Side-chain replacements in a nanobody directed at a THUMP domain

A protein surface that mixes exposed hydrocarbon with charged and polar groups poses a chemical problem: a binder must cover the former without leaving the latter stripped of water and unpaired. The site studied here, a helix face with neighbouring strand and loop residues, was such a surface. It belonged to the THUMP domain of a probable tRNA sulfurtransferase from Lactococcus lactis subsp. cremoris. All structures and outcomes were computed, and no affinity was measured.

Target sequence: AEVSNRLTKVFGIQNFSPSIKVEKSMPIIKKEVVALFKEIYSEGQTFKIATRRADHNFELDSTELNIALGDVVFDNFSYAKVQMKKPDITLRVEIRQDATYLSFED

Starting nanobody sequence: EVKLVESGGGLVQPGGSLRLSCAASGFSIRLYTLGWYRQTPGKQRDLVADIDYNGDTNYGDSVKGRFTISRDNTKNTVYLQMNSLKPEDTAVYYCAATPYDSPEIKYWGQGTQVTVSS

Backbone model:
């Protein structure tokens, strides 16, 4: 998995994002979501936040995560638009026991 | 502190108009469906109108064509324009917010009285 991610980045394939391992802290997760969105977002694209919790003891449930992370995107990209069905960008957030994993697909 | 605060209610003659406002604080309305409900004593709260995060609207049959719901996410506010008011529209009007990915209302306002009477 880690080798596959490094090879993808070396060849510059832009149609998917490798998973980024992030600390399980909402301030850090928010910061990294904004950083990732900056790299991939083009004005006029629609997006969706898709969260999954393998760690059910995490401080926010999936709805709260979707709202909180969607809000931080809107705070930083004022004209971004949410689309639940067939969005241009899906930003995936997975809360696991060891860490948070961020990725995107377009 | 999360709050929804309704305003704009009052006494109005039949055929008149009122504009209700609901200002949200403590959260952003952007990813919520916002709705107006109304209640008369002894009855359940009935949906008057709602507007989802995309701006798509839904209206109760008795108000369709007379009421218009709108939202201004930059002011964190939802509105209900009520035209051609009838005595039957007399009720307490409540603002409600539902997360876009949930079927259940999460926040309720305290309500504002609308009275349509000569």
């Amino acid at each position: 998995a880690e080798v596959s991610n490094r090879l993808t980045k070396v060849f510059g394939i832009q149609n998917f994002s490798p998973s980024i391992k992030v600390e399980k802290s909402m301030p850090i997760i928010k910061k990294e979501v904004v950083a990732l969105f900056k790299e991939i977002y083009s004005e006029g694209q629609t997006f969706k936040i898709a969260t999954r919790r393998a760690d059910h003891n995490f401080e926010l449930d999936s709805t709260e995560l979707n709202i909180a992370l969607g809000d931080v995107v809107f705070d930083n990209f004022s004209y971004a638009k949410v689309q639940m069905k067939k969005p241009d960008i899906t930003l995936r957030v997975e809360i696991r026991q060891d860490a948070t994993y961020l990725s995107f697909e377009d | 502190e999360v709050k929804l605060v309704e305003s704009g209610g009052g006494l109005v003659q039949p055929g008149g108009s009122l504009r209700l406002s609901c200002a949200a604080s403590g959260f952003s309305i952007r990813l919520y469906t916002l709705g107006w409900y109304r209640q008369t004593p002894g009855k359940q709260r009935d949906l008057v109108a709602d507007i989802d995060y995309n701006g798509d609207t839904n209206y109760g049959d008795s108000v369709k064509g007379r009421f218009t719901i709108s939202r201004d996410n930059t002011k964190n506010t939802v509105y209900l324009q009520m035209n051609s008011l009838k005595p039957e529209d007399t009720a307490v009007y409540y603002c409600a917010a539902t997360p876009y990915d949930s079927p259940e209302i999460k926040y309720w306002g305290q309500g504002t009285q609308v009275t349509v009477s000569s």

Residues were numbered sequentially along each chain, not by an antibody scheme. Initially, the binder's CDR1 loop placed R30 against target F74, with salt bridges to target D71 and D75, L31 against target I67, G70, F74 and V82, and Y32 against target I67. In CDR2, Y53 met target V82 and M84. In CDR3, Y100 covered target N66, I67 and M84, P99 and D101 touched target T63, and D101 hydrogen-bonded to target N66. Each round modified the best binder so far, called the template, and was judged against it.

Round 1 introduced S28R in CDR1, and predicted engagement of the target intensified. Serine had only grazed target D71, whereas the longer, cationic arginine lay against it and formed a salt bridge with target D75. Binder R30 lost its own bridges, suggesting that these helix carboxylates were better served from position 28. The variant became the template.

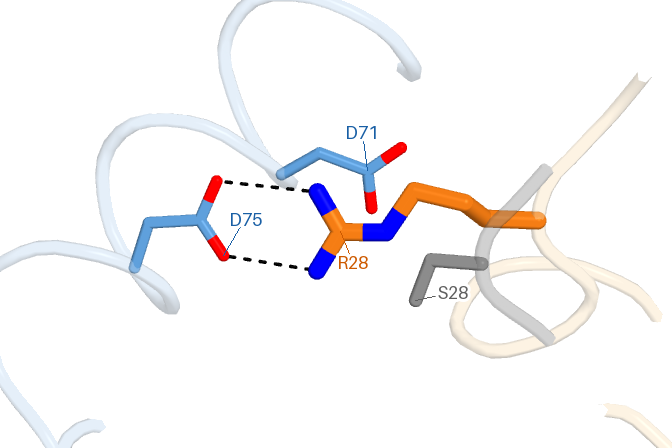
S28R is shown beside target D71 and D75, with the old side chain gray, the new one orange and target residues blue. Dashes in these pictures mark polar contacts in a single prediction; only those that persist from model to model count as bonds in the text.

In round 2, L31T+D101N was predicted to lower binding sharply, and no reliable complex emerged. Binder L31 had covered target I67, G70 and F74, a nonpolar patch that short, polar threonine probably suited poorly, although the simultaneous CDR3 replacement prevented firm attribution.

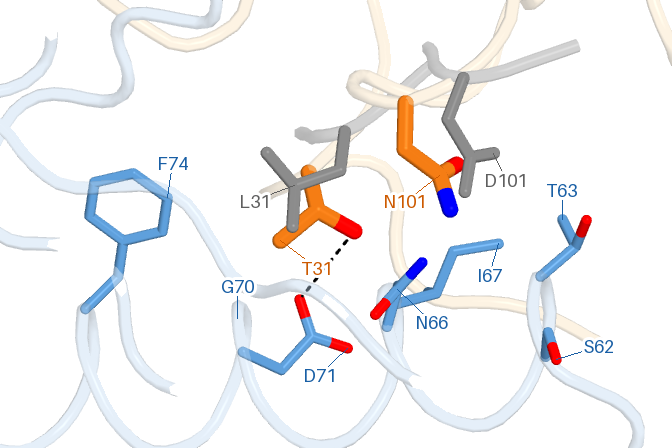
L31T+D101N is shown with target T63, N66, I67, G70 and F74.

For Y100L+D101K, in round 3, computed affinity declined steeply. The binder could not be placed with confidence. It had lost the aromatic ring that lay across target N66, I67, V82 and M84, while lysine could not accept a hydrogen bond from target N66 as aspartate could. Either change might have been responsible.

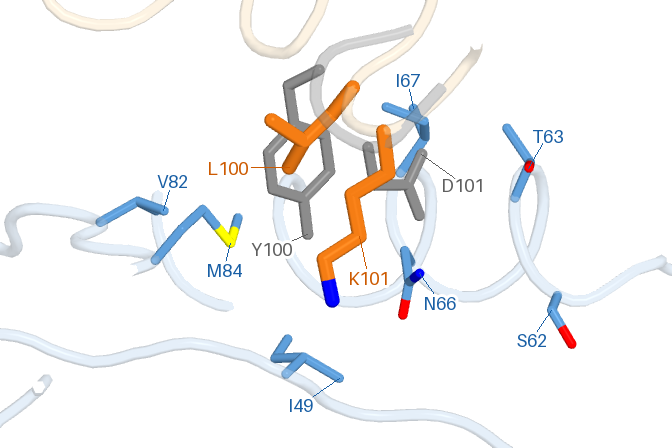
Y100L+D101K is shown with target T63, N66, I67, V82 and M84.

The round 4 variant, R28N+Y53F+Y100F, was expected to bind more weakly than the template. Neutral N28 gave up the salt bridge to target D75 and scarcely reached target D71. Binder F53 still met target V82, while F100 lost that residue but kept its other neighbours. The missing charge and the missing hydroxyls were both plausible costs.

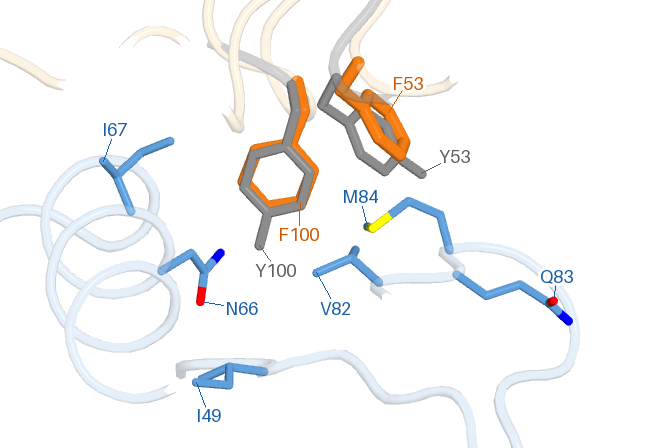
Y53F+Y100F is shown with target I49, N66, I67, V82 and M84.

With L31W+Y100V in round 5, modelled engagement waned greatly, leaving no dependable binding geometry. Tryptophan may have crowded the target helix around G70, and valine was probably too short to span the surface that binder Y100 had covered.

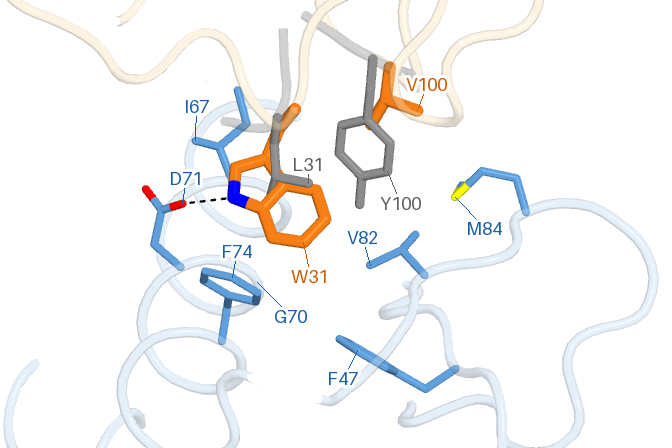
L31W+Y100V is shown with target I67, G70, F74, V82 and M84.

Introducing L31V+Y32V in round 6 severely lowered predicted binding, and the binder's position became uncertain. Both original CDR1 side chains had rested on target I67, and the shorter valines presumably left that part of the helix poorly covered.

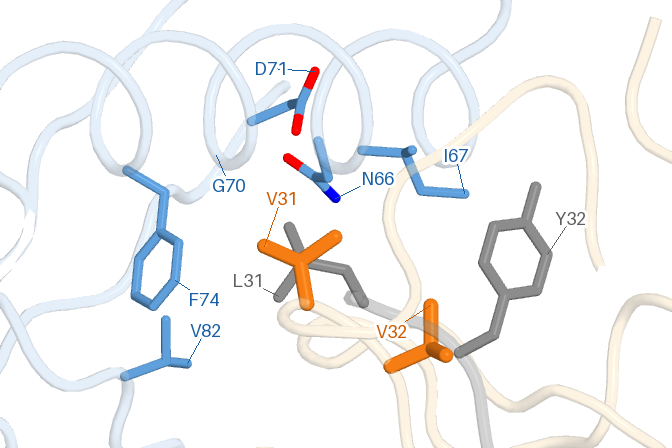
L31V+Y32V is shown with target I67, G70 and F74.

For R30L+L31M, in round 7, computed affinity improved. Binder L30 kept arginine's contact with target F74, and M31 retained target I67, G70 and F74 while also reaching V82. Flexible, unbranched methionine may have fitted this nonpolar patch well, but neither replacement was tested alone. Elsewhere, binder N54 gained contact with target K81 and a hydrogen bond to the target V82 backbone, and binder Y100 exchanged contact with target I67 for a hydrogen bond to the target strand backbone at I49. A salt bridge between binder K106 and target E64 disappeared. Both replacements entered the template.

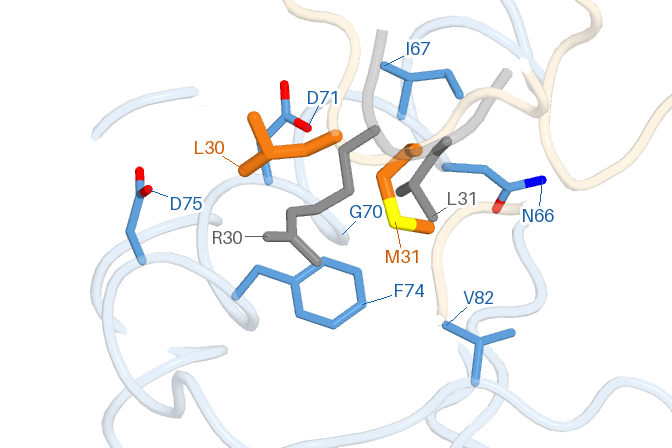
R30L+L31M is shown with target I67, G70, F74 and V82.

The round 8 variant, R28Y+Y100V, was expected to bind far more weakly. Binder Y28 lay against target D71, F74 and D75, with a hydrogen bond replacing the salt bridge to D75. Binder V100 lost tyrosine's contacts, including the bond to target I49, and instead met target T63 and I67, bonding to T63 through its backbone. The binder shifted and its M31 left target G70 and F74, so the new contacts apparently did not compensate for the old.

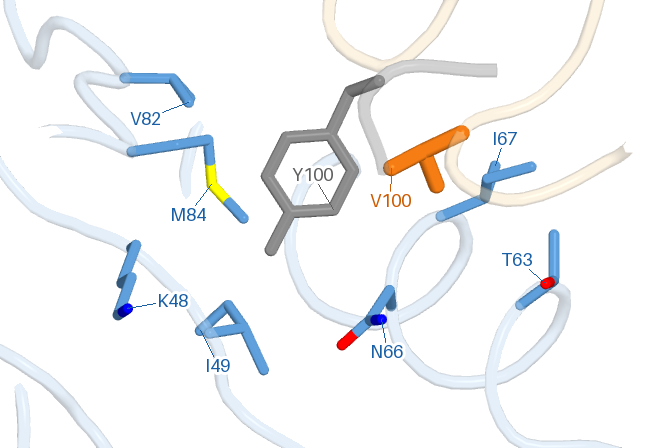
Y100V is shown with target I49, T63, N66, I67, V82 and M84.

Round 9 introduced M31L+T98E, and predicted engagement fell markedly. Leucine touched the same target residues as methionine, position 98 in CDR3 had no lasting target contact before or after, and binder Y100 regained target I67. The contacts did not explain the loss.

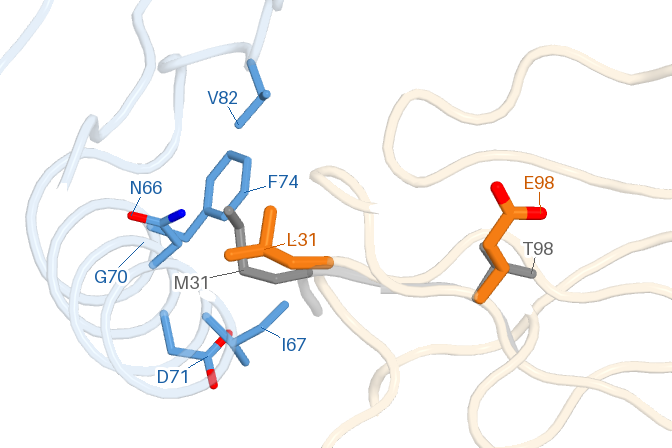
M31L+T98E is shown with target I67, G70, F74 and V82.

In round 10, Y32W+Y100H was predicted to reduce binding drastically, and no trustworthy arrangement was found. Histidine probably could not reproduce tyrosine's reach to the target I49 backbone, while tryptophan may have been too bulky beside target I67.

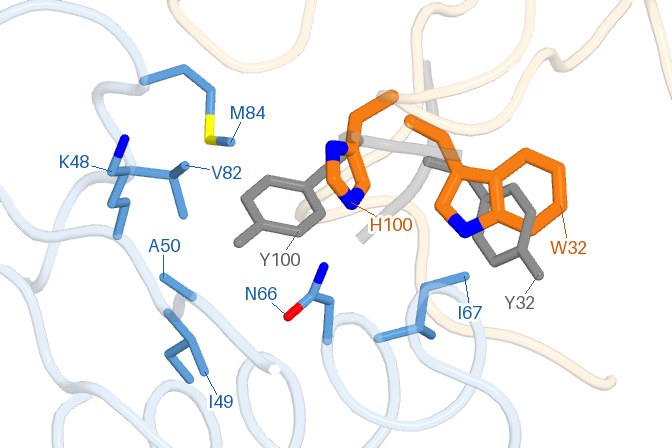
Y32W+Y100H is shown with target I49, N66, I67, V82 and M84.

For Y53I+T98E+D101N, in round 11, modelled affinity rose. In CDR2, I53 kept target V82 and added target F74, plausibly joining the nonpolar surfaces of loop and helix. Binder N101 left target T63 and N66 for M84, while E98 made no persistent contact. Target V82 gained binder N54 and lost binder M31. All three replacements were carried forward, with their individual contributions unresolved. T98E and D101N had each appeared in a much poorer variant, a reminder that a combination's outcome need not apply to its parts.

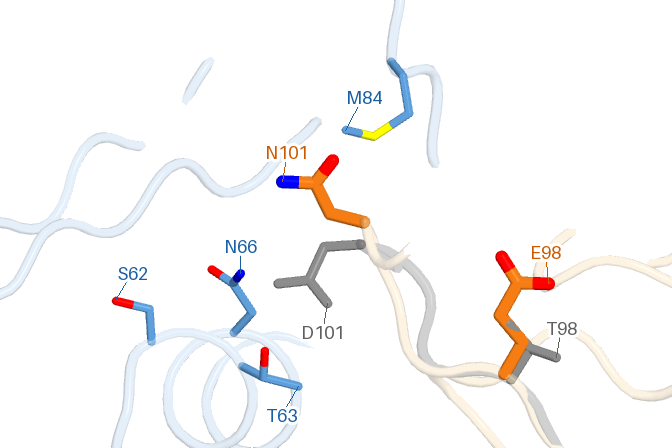
T98E+D101N is shown with target S62, T63, N66 and M84.

The round 12 variant, I53F+N101D+I105P, was expected to bind less tightly. Binder F53 held target V82 but lost F74, and binder D101 traded target M84 for the earlier hydrogen bond to N66. Binder M31 recovered target V82. Position 105 in CDR3 remained without steady contact, although proline could have constrained the loop. The lost F74 packing was one possible cause.

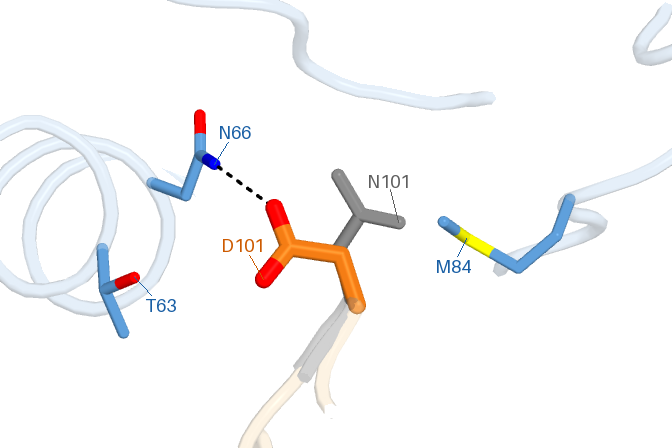
N101D is shown with target T63, N66 and M84.

With L30K+N54W+Y100W in round 13, computed engagement dropped sharply, and the complex could not be modelled reliably. Binder L30 had been only marginally in contact, but N54 and Y100 had hydrogen-bonded to the target backbone at V82 and I49, respectively. Bulky indole rings were unlikely to preserve that geometry.

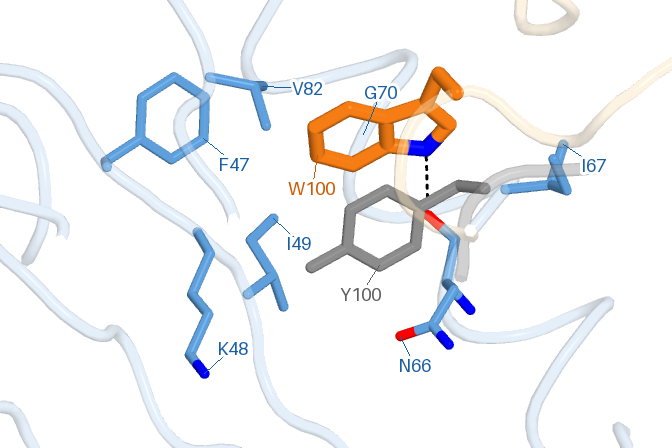
Y100W is shown with target K48, I49, N66 and V82.

Introducing I53L alone in round 14 lowered predicted binding. Leucine retained target V82 but no longer touched F74. Because these side chains are isomers of similar hydrophobicity, the result pointed to shape, with isoleucine's branching apparently better suited to meeting both target residues.

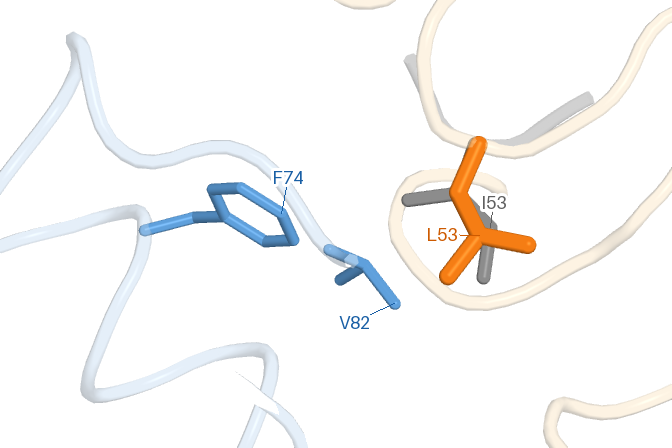
I53L is shown with target F74 and V82.

For R28Y+Y32M+Y100E, in round 15, computed affinity declined greatly, and no convincing placement remained. The replacements removed the cation paired with target D75 and the ring on target I67. They also put a carboxylate where tyrosine had covered target V82 and M84, a setting in which charge was probably costly to bury.

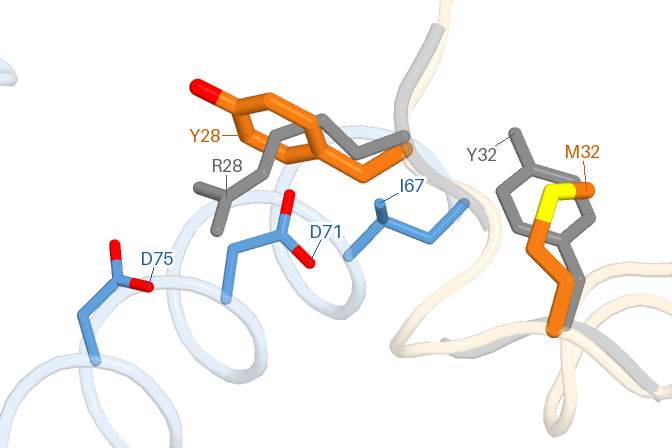
R28Y+Y32M is shown with target I67, D71 and D75, the variant superimposed on the template's pose.

The round 16 variant, I53N+Y100F, was expected to bind much more weakly, and its orientation was unresolved. Polar asparagine was probably a poor partner for target F74 and V82, and phenylalanine lacked the hydroxyl that presumably bonded to the target I49 backbone.

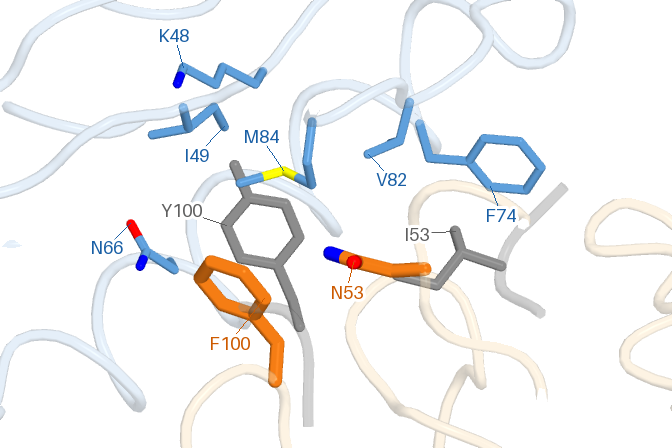
I53N+Y100F is shown with target I49, N66, F74, V82 and M84.

Round 17 introduced R28N+N54M, and predicted engagement diminished severely, without a credible bound structure. Asparagine could not maintain the salt bridge to target D75, and methionine had no amide to offer the target V82 backbone. The loss of either polar link might have mattered.

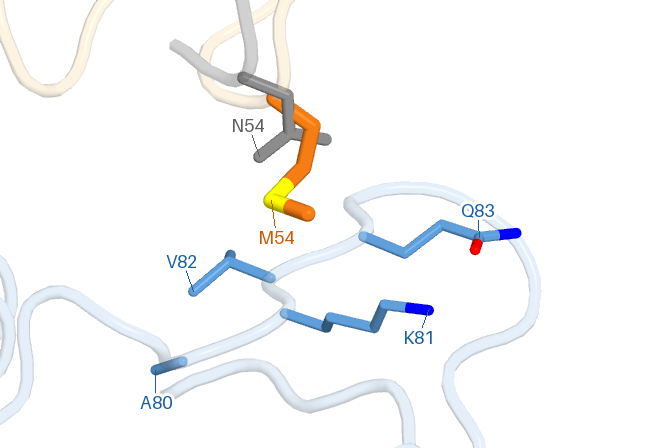
N54M is shown with target A80, K81, V82 and Q83.

In round 18, I53V was predicted to lower binding. Valine, one carbon smaller, kept target V82 but missed F74, as leucine had. Binder Y100 moved its hydrogen bond from the target backbone at I49 to N66, binder N54 lost its packing against target V82, and binder N101 left target M84. New contacts from binder L30 and M31 to target D71 apparently did not make up the difference.

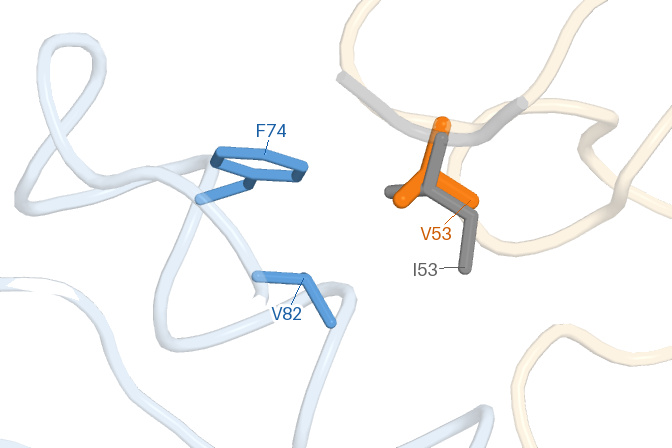
I53V is shown with target F74 and V82.

The best design overall was the round 11 template, carrying S28R+R30L+L31M+Y53I+T98E+D101N. Its interface was modelled with confidence, and its predicted binding was far better than that of the starting nanobody.

Final sequence: EVKLVESGGGLVQPGGSLRLSCAASGFRILMYTLGWYRQTPGKQRDLVADIDINGDTNYGDSVKGRFTISRDNTKNTVYLQMNSLKPEDTAVYYCAAEPYNSPEIKYWGQGTQVTVSS

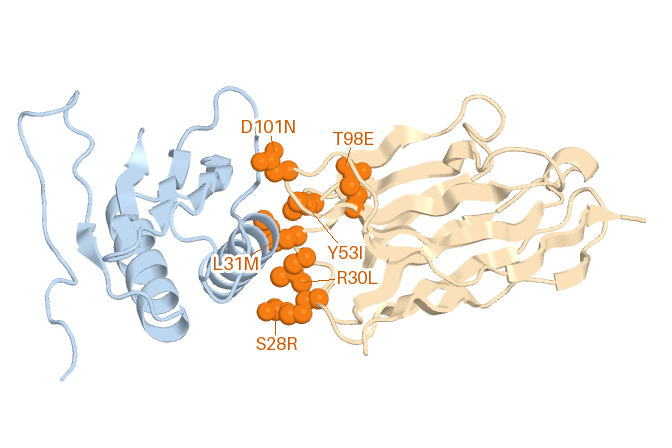
The final complex is shown with the target pale blue, the binder pale orange and side chains differing from the start as orange spheres.

Taken together, the predictions favored a nonpolar centre bordered by specific polar links. At the centre, binder M31 covered target I67, G70 and F74, binder Y32 rested on target I67, and binder I53 spanned target F74 and V82. Around it, they favored cationic R28 beside target D71 and D75, the small amide of N54 at the target V82 backbone, and Y100, which combined a ring against target N66, V82 and M84 with a hydrogen bond to the target I49 backbone. Single replacements supported only arginine over serine at binder position 28 and isoleucine over leucine or valine at 53, so the other preferences rested on combinations. With that caveat, the predictions disfavored removing the binder's charge at 28, placing small or very bulky residues at 31, enlarging N54, or giving up either Y32 or Y100.